The target is a C2 domain-containing protein from Clytia hemisphaerica.

Target sequence: RLLSELDDIDKESSLASVSILLCHQATYNKLEVTVQKACNLPRIGMGGQPSTYATVQLFKEDSVDKKDIVVKRNSRDPVFKEMVEFDVNIDANCPLSRYSLVISLIHKAGIVGRDEILGHVIFSISSPQKSAAEHWKFICDTPHQHLEQSHSLVDPDELLNSNESSST

Starting minibinder: RRRRRRRRRLARARMYTLLFLYFYSMARRTDDDDDARFLRSIARAGARAADAASNDRSMFRFMESLLASQ

Computed backbone of the complex, before any changes:
């Protein structure tokens, strides 16, 4: 019990994260995305633990393909271990590196309250998340290889707001 | 009780609007014309997803106008 309380304090000082396994099955024109787990998710409302699902969103030219991961209730450290697949049409004009994959963690509200976005991982060549950019580059450069990495969650709203506040 | 579904759709709409702004910002910082054009198409995907979630035509028109201004 005391260790659990100390653990909670420590987690409040750490960034939330999610572990993602990727593989480009180029032979089958598939992108495999596995959401393994999340850690240290923020508390919601009056200190409650979130009930979280992930939405996996492949941004293509002018369209988004999306697939949801099953909700895990009342945990700051949910374990999902769920894989989704996307069709990808790769050619010289549109390599996989032109796509962007965004994984968003969402608190699913009950009867009262609102769904809350807990954060994102943005997989793109130009992602401000260095770990996600490197992970995406590896998958784009190395078909048929699996790579799993953990990434801190980001909130794009904070990036937009910091740009506005820095103007003088 | 039907308001719960509306609230979930609005959260998704807000999410896609923020992702649109993020990708649009990236496109503006990108020097290569082909890469910037593709990032604008990625941003447009977000705008369309936001519109589908909320059917807020004035916000959708705003996002399209930003893309047109480049």
């Amino acid at each position: 019990r005391l260790l659990s309380e100390l653990d909670d304090i420590d987690k409040e000082s750490s960034l939330a994260s999610v572990s993602i396994l990727l593989c480009h099955q180029a032979t089958y024109n598939k992108l495999e995305v596995t959401v393994q787990k999340a850690c240290n998710l923020p508390r919601i409302g009056m200190g409650g633990q979130p009930s979280t699902y992930a939405t996996v969103q492949l941004f293509k030219e002018d369209s988004v393909d999306k697939k949801d991961i099953v909700v895990k209730r009342n945990s700051r450290d949910p374990v999902f271990k769920e894989m989704v697949e996307f069709d990808v049409n790769i050619d010289a004009n549109c390599p996989l590196s032109r796509y962007s994959l965004v994984i968003s963690l969402i608190h699913k509200a009950g009867i009262v309250g609102r769904d809350e976005i807990l954060g994102h991982v943005i997989f793109s060549i130009s992602s401000p998340q260095k770990s996600a950019a490197e992970h995406w580059k590896f998958i784009c450069d190395t078909p048929h290889q699996h790579l799993e990495q953990s990434h801190s969650l980001v909130d794009p709203d904070e990036l937009l707001n910091s740009n506005e506040s820095s103007s003088t | 009780r039907r308001r719960r579904r509306r609230r979930r759709r609005l959260a998704r709409a807000r999410m896609y609007t923020l992702l649109f702004l993020y990708f649009y910002s990236m496109a503006r910082r990108t020097d290569d014309d082909d890469d910037a054009r593709f990032l604008r198409s990625i941003a447009r995907a977000g705008a369309r997803a936001a519109d589908a979630a909320s059917n807020d035509r004035s916000m959708f028109r705003f996002m399209e106008s930003l893309l047109a201004s480049q």

All structures and binding effects here are computed, and would need experiments to confirm them.

Problem. Binder Arg7 hydrogen-bonds to the backbone of target Ile111 and Gly113, while binder Tyr22 packs against target Ile122, Pro128 and Leu159. What does R7Q/Y22F do?

Solution. The candidate is favored by the calculation, and both replacements stay. Gln7 only grazes target Arg114, but Phe22 adds target Pro156 and Leu160 to its contacts. Shedding the hydroxyl may suit this nonpolar patch.

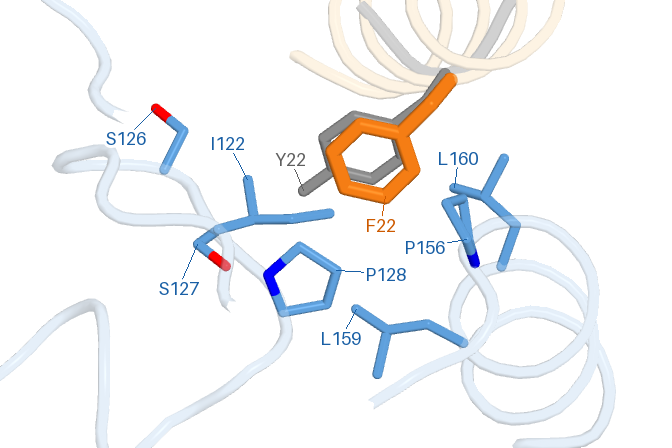
Y22F (old side chain gray, new orange) near target Ile122, Pro128, Pro156 and Leu160 (blue). Here and below, any dashes link polar atoms that lie close in one sampled model; the text goes by what most predictions agree on, which may be fewer bonds.

Problem. In the binder's first helix, Met15 touches target Ile117 and His120, and Ser25 touches target Leu160. How does M15I/S25R compare?

Solution. It is expected to enhance affinity and becomes the best design so far. Branched Ile15 also reaches target Ile106. Arg25 forms salt bridges with target Asp157 and Glu164 and a hydrogen bond with Asn161. Both packing and charge pairing could contribute.

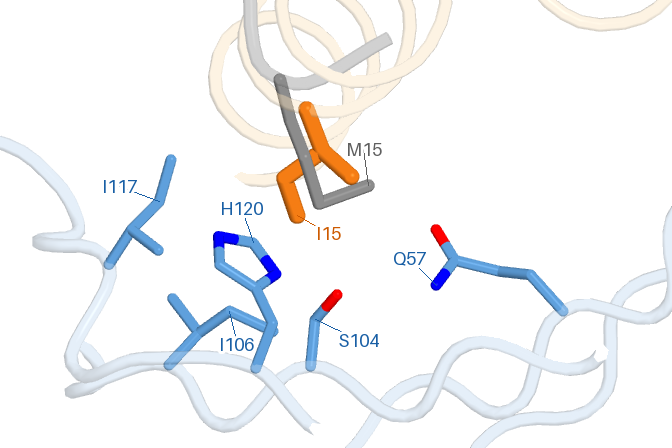
M15I beside target Ile106, Ile117 and His120.

Problem. Binder Arg3 bonds to the backbone of target Gly110 and Ile111, Arg25 pairs with target acids, Arg29 rests on target Leu160, and Ala45 on target Asp62 and Ser63. What follows from R3A/R25K/R29F/A45Q?

Solution. The set is predicted to be harmful and is dropped. The binder docks differently, with Lys25 bridging target Asp155 and Asp157 and the other new residues lacking steady contacts. Glutamine may be too large for position 45, but no replacement is isolated.

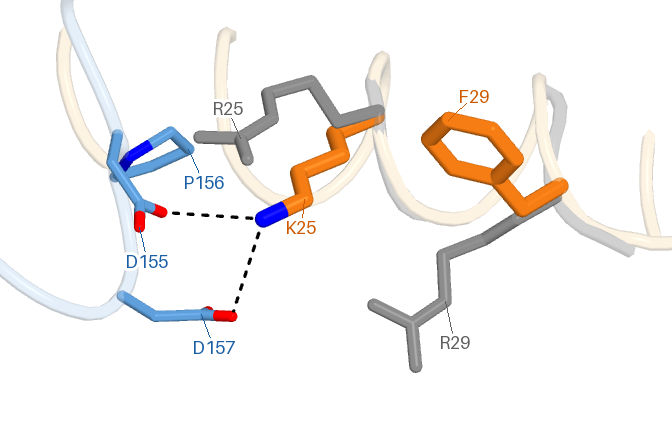
R25K and R29F near target Asp155, Pro156 and Asp157.

Problem. Binder Arg4 pairs with target Asp115 beside Lys108, and binder Phe38 lies against target Arg98. Consider R4I/I15L/R25L/F38Q, which also alters the binder's packed Ile15 and salt-bridged Arg25.

Solution. The calculation disfavors it. Gln38 hydrogen-bonds to target Arg98, but Ile4 loses contact, Leu15 keeps only target Ile117, and Leu25 cannot form salt bridges. These losses probably outweigh the gain.

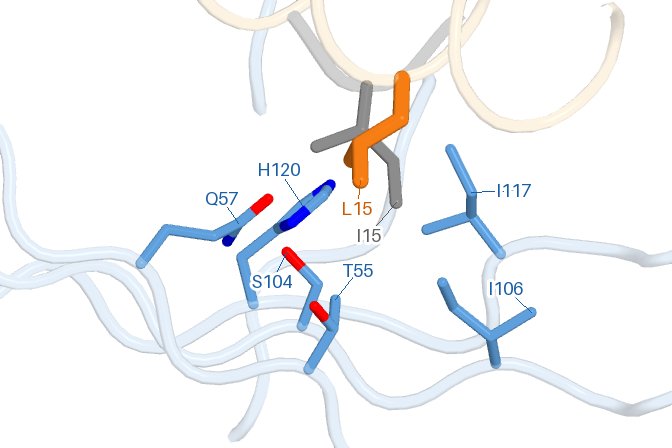
I15L with target Ile106, Ile117 and His120.

Problem. Binder Tyr16 covers target Gln57, Phe59 and Val64. Ile42, in the binder's second helix, meets target Phe59 and Lys60. What about Y16N/I42F?

Solution. Affinity is expected to fall sharply. No reliable binding arrangement emerges, so contacts cannot explain the result. Small, polar asparagine may be a poor substitute for a ring against target Phe59.

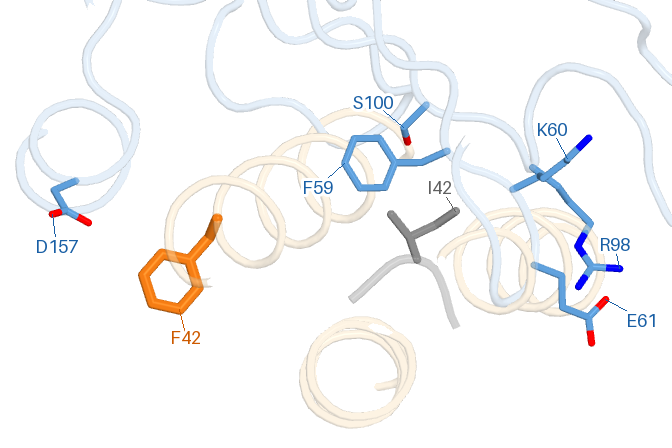
I42F overlaid near target Phe59, Lys60 and Ser100.

Problem. Binder Arg4 lies between target Lys108 and Asp115, and binder Arg29 leans on target Leu160. How does R4Y/R29Q fare?

Solution. It is predicted to be harmless, but is not adopted. Tyr4 brushes target Lys108, Ala109 and Gly110, while Gln29 hydrogen-bonds to target Glu164. Losing a salt bridge and a repulsion together may roughly balance.

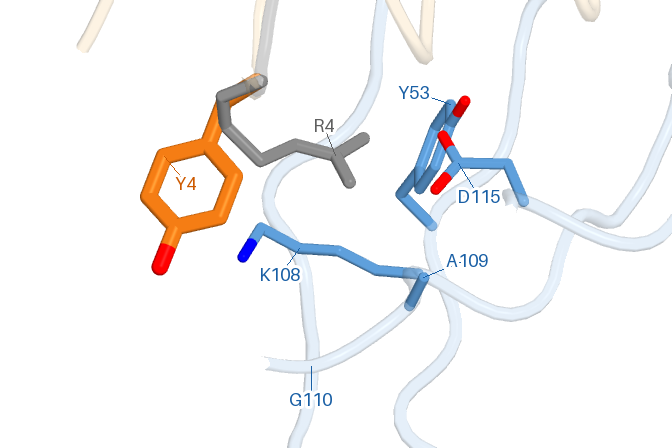
R4Y near target Lys108, Ala109 and Gly110.

Problem. Binder Leu18 contacts target His120 and Pro156, and binder Phe23 contacts target Phe59, Ser100 and Val102. What is the effect of L18W/F23S?

Solution. The calculation strongly disfavors the pair. In a different pose, Trp18 meets target Pro128, Val154 and Leu159, and Ser23 has no lasting partner. Added bulk or the lost ring could each upset the fit.

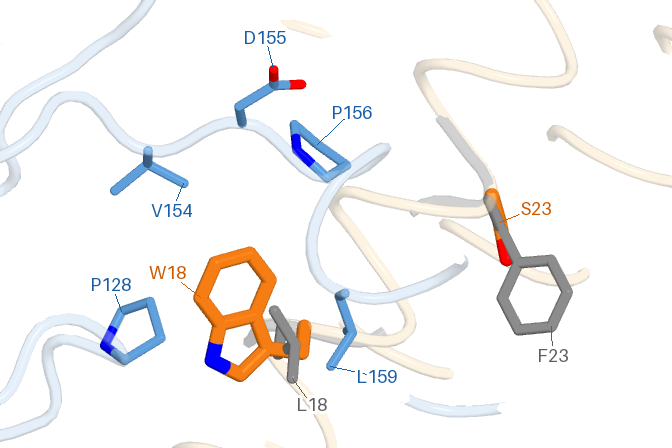
L18W and F23S with target Pro128, Val154 and Leu159.

Problem. Binder Arg12 sits against the like-charged target Lys66. Binder Ser41 touches target Glu61 and shares a backbone hydrogen bond with Asp62. Does R12N/S41D matter?

Solution. Predicted affinity hardly moves, and neither replacement is kept. Asn12 still touches target Lys66, without the repulsion. Asp41 remains against acidic target Glu61 and loses the backbone bond, possibly offsetting that relief.

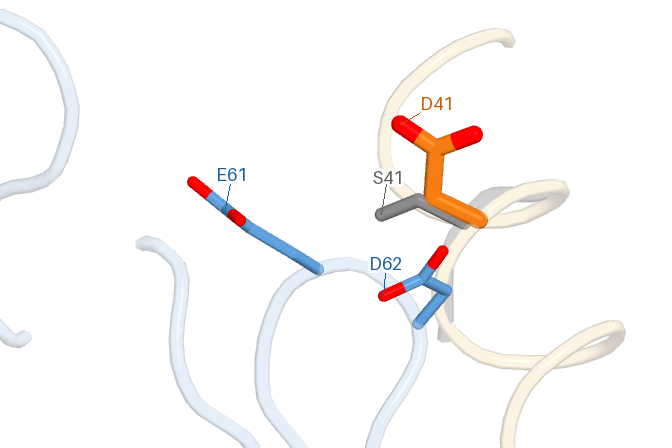
S41D beside target Glu61 and Asp62.

Problem. Binder Arg4 neighbors target Lys108 and Asp115, Asp35 has no steady partner, Ile42 meets target Phe59 and Lys60, and Gly46 skims target Phe59 and Val64. What does R4S/D35H/I42F/G46A bring?

Solution. The set is predicted to be helpful, and all four carry forward. Ser4 hydrogen-bonds to target Lys108, and His35 to target Ser126. Phe42 extends to target Tyr99 and Ser100, while helix-friendly Ala46 packs on target Phe59. Fuller packing plausibly helps. Since I42F is accommodated here, Y16N looks the likelier cause of the earlier setback.

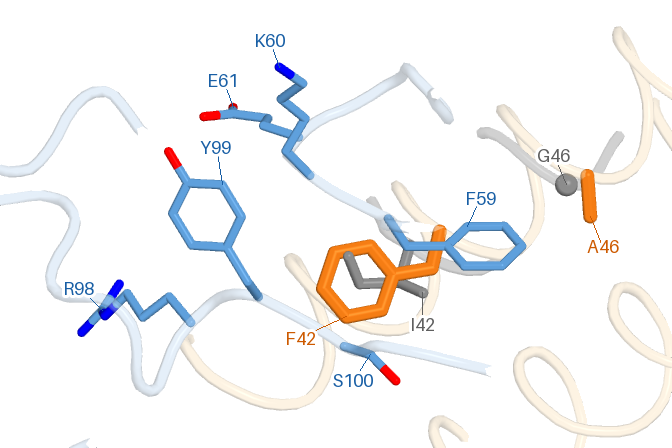
I42F and G46A with target Phe59, Lys60, Tyr99 and Ser100.

Problem. Binder Phe23 and Ala46 both touch target Phe59. What happens with F23L/A46M?

Solution. A large reduction in affinity is expected. The binder repositions, and neither new side chain holds a contact. Leucine may not replace the flat ring, or methionine may crowd a tight space.

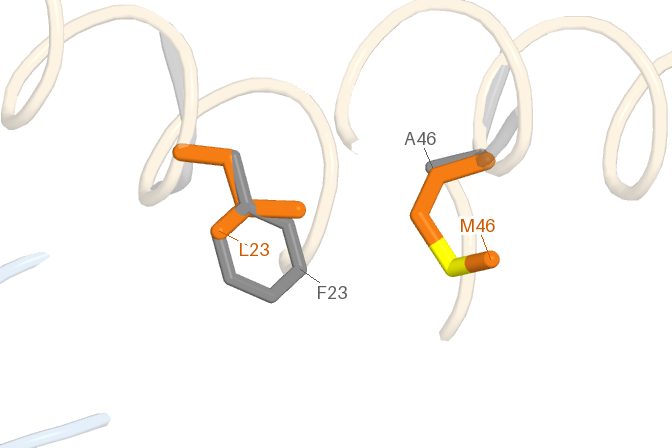
Close-up of the binder's F23L and A46M.

Problem. Binder Gln7 touches target Arg114 and bonds to the backbone of Asp115, while binder Arg12 adjoins target Lys66. How does Q7K/R12N compare?

Solution. The calculation has no preference, so the best design so far stands. Lys7 bonds instead to the backbone of target Gly110, Ile111 and Gly113, apparently an even trade. Asn12 again touches target Lys66.

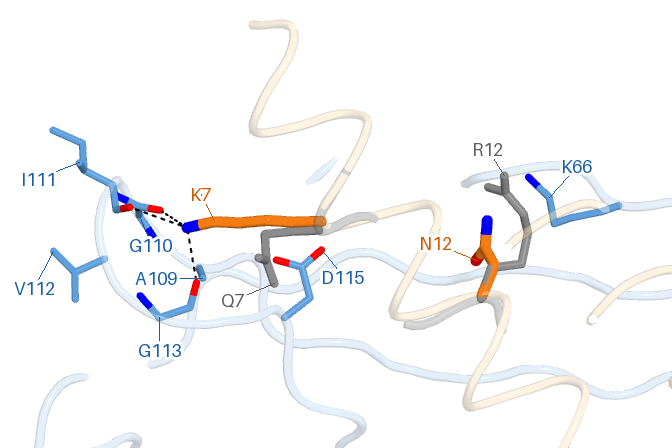
Q7K and R12N near target Lys66, Gly110, Ile111 and Gly113.

Problem. Binder Arg25 engages target Asp157, Leu160, Asn161 and Glu164, whereas binder Asp34 just reaches target Arg98. What results from R25K/D34R?

Solution. The pair is predicted to be harmless and is not retained. Lys25 keeps target Asp157 and Leu160, perhaps the contacts that matter most there. Arg34 brings like charge near target Arg98 at no evident cost.

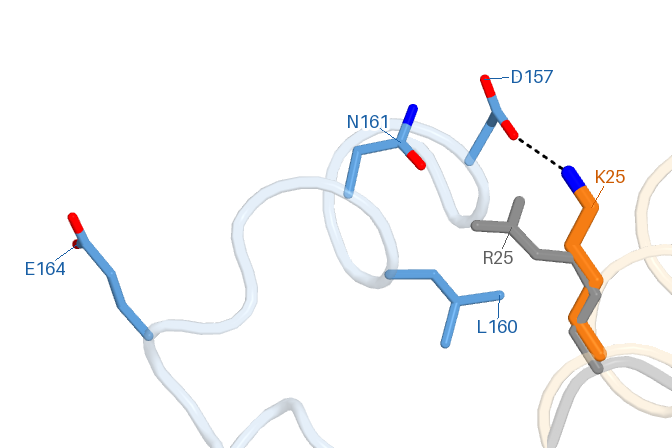
R25K with target Asp157, Leu160, Asn161 and Glu164.

Problem. Binder Phe23 packs against target Phe59 and Ser100, and binder Arg29 against target Leu160. What about F23I/R29V?

Solution. This is predicted to be very harmful. The binder shifts, leaving Ile23 grazing target Ile122 and Val29 on target Leu159. Every candidate lacking Phe23 has fared much worse, which implicates the ring, although each carried another replacement.

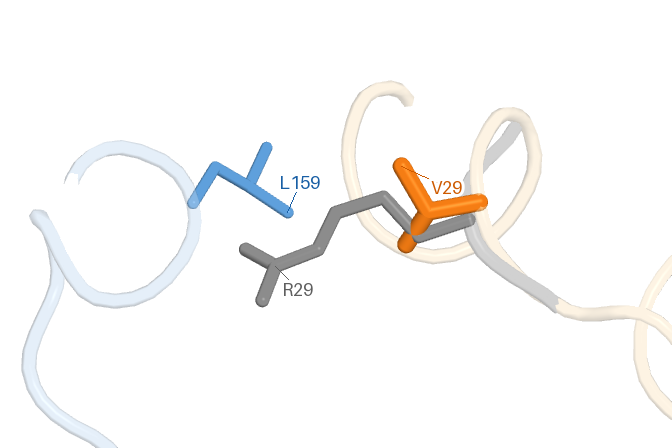
F23I/R29V, showing position 29 beside target Leu159.

Problem. Binder Arg8 touches target Tyr53 and pairs with Asp68 near Lys108, while binder Arg48 brushes target Asp62. How does R8N/R48H do?

Solution. Expected affinity is about level, and both arginines stay. Asn8 hydrogen-bonds to target Tyr53, and His48 has no stable contact. The new bond and reduced repulsion may compensate for the salt bridge.

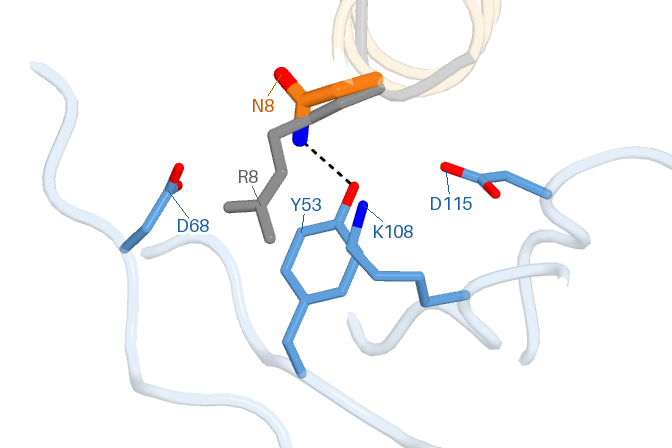
R8N near target Tyr53, Asp68 and Lys108.

Problem. Binder Ile15 and Tyr16 pack around target Ile117 and Phe59 respectively. Binder Asp34 and Arg48 lightly touch target Arg98 and Asp62. What does I15L/Y16R/D34E/R48Q do?

Solution. It is disfavored by the calculation. The pose changes, Leu15 only skims target Leu159, and the other new residues make no persistent contact. Disrupted packing at 15 and 16 is the likeliest reason.

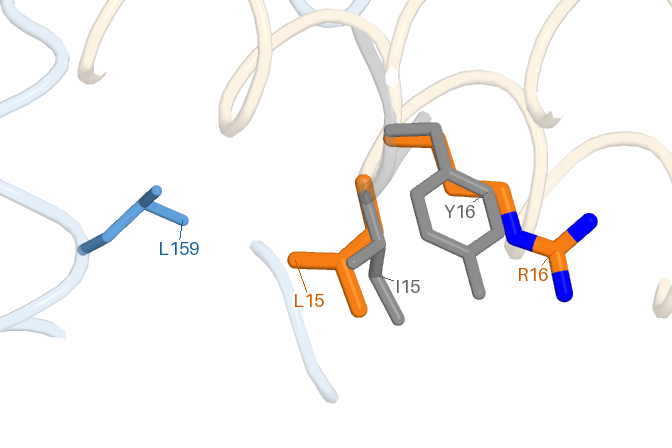
I15L and Y16R near target Leu159.

Problem. Binder Phe38 lies against target Glu61 and Arg98, and binder Ala50 has no steady target contact. What comes of F38L/A50F?

Solution. The pair is expected to enhance affinity and is kept. Leu38 has the same partners as before, and Phe50 has none, so the contacts do not explain the gain.

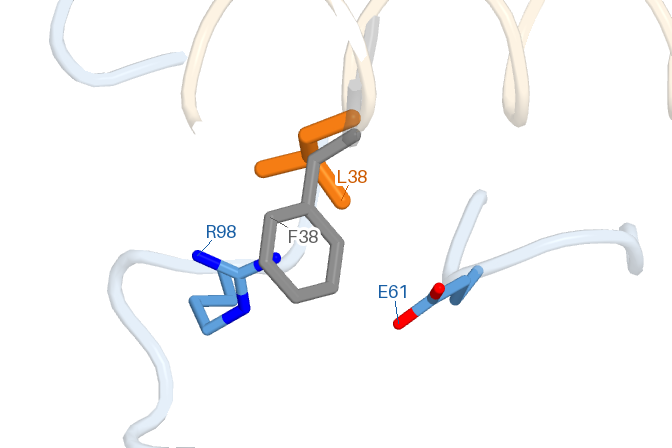
F38L with target Glu61 and Arg98.

This last candidate is the overall best, strongly favored over the start and with a confidently predicted interface.

Final sequence: RRRSRRQRRLARARIYTLLFLFFYRMARRTDDDDHARLLRSFARAAARAFDAASNDRSMFRFMESLLASQ

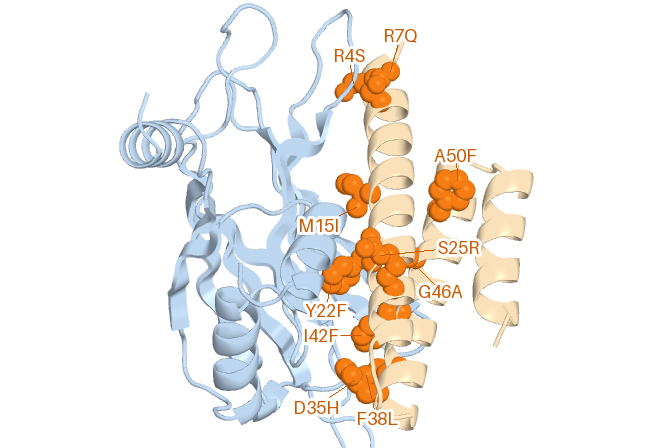
The final complex, with the target pale blue, the binder pale orange and changed side chains as orange spheres.

The predictions favor nonpolar packing around target Phe59, with aromatic rings at binder positions 16, 23 and 42, leucine at 19, and small alanines at 45 and 46. They also favor binder Ile15 against target Ile106, Ile117 and His120, binder Phe22 among target Ile122, Pro128, Pro156 and Leu160, and a positive charge at binder position 25 facing target Asp157. Binder positions 4, 7, 8 and 12 appear to accept varied polar side chains. Because replacements came in groups, individual roles remain inferences, but the calculations argue against removing the binder's rings at 16 or 23, swapping Ile15 for leucine, or putting bulky residues at 18, 45 or 46.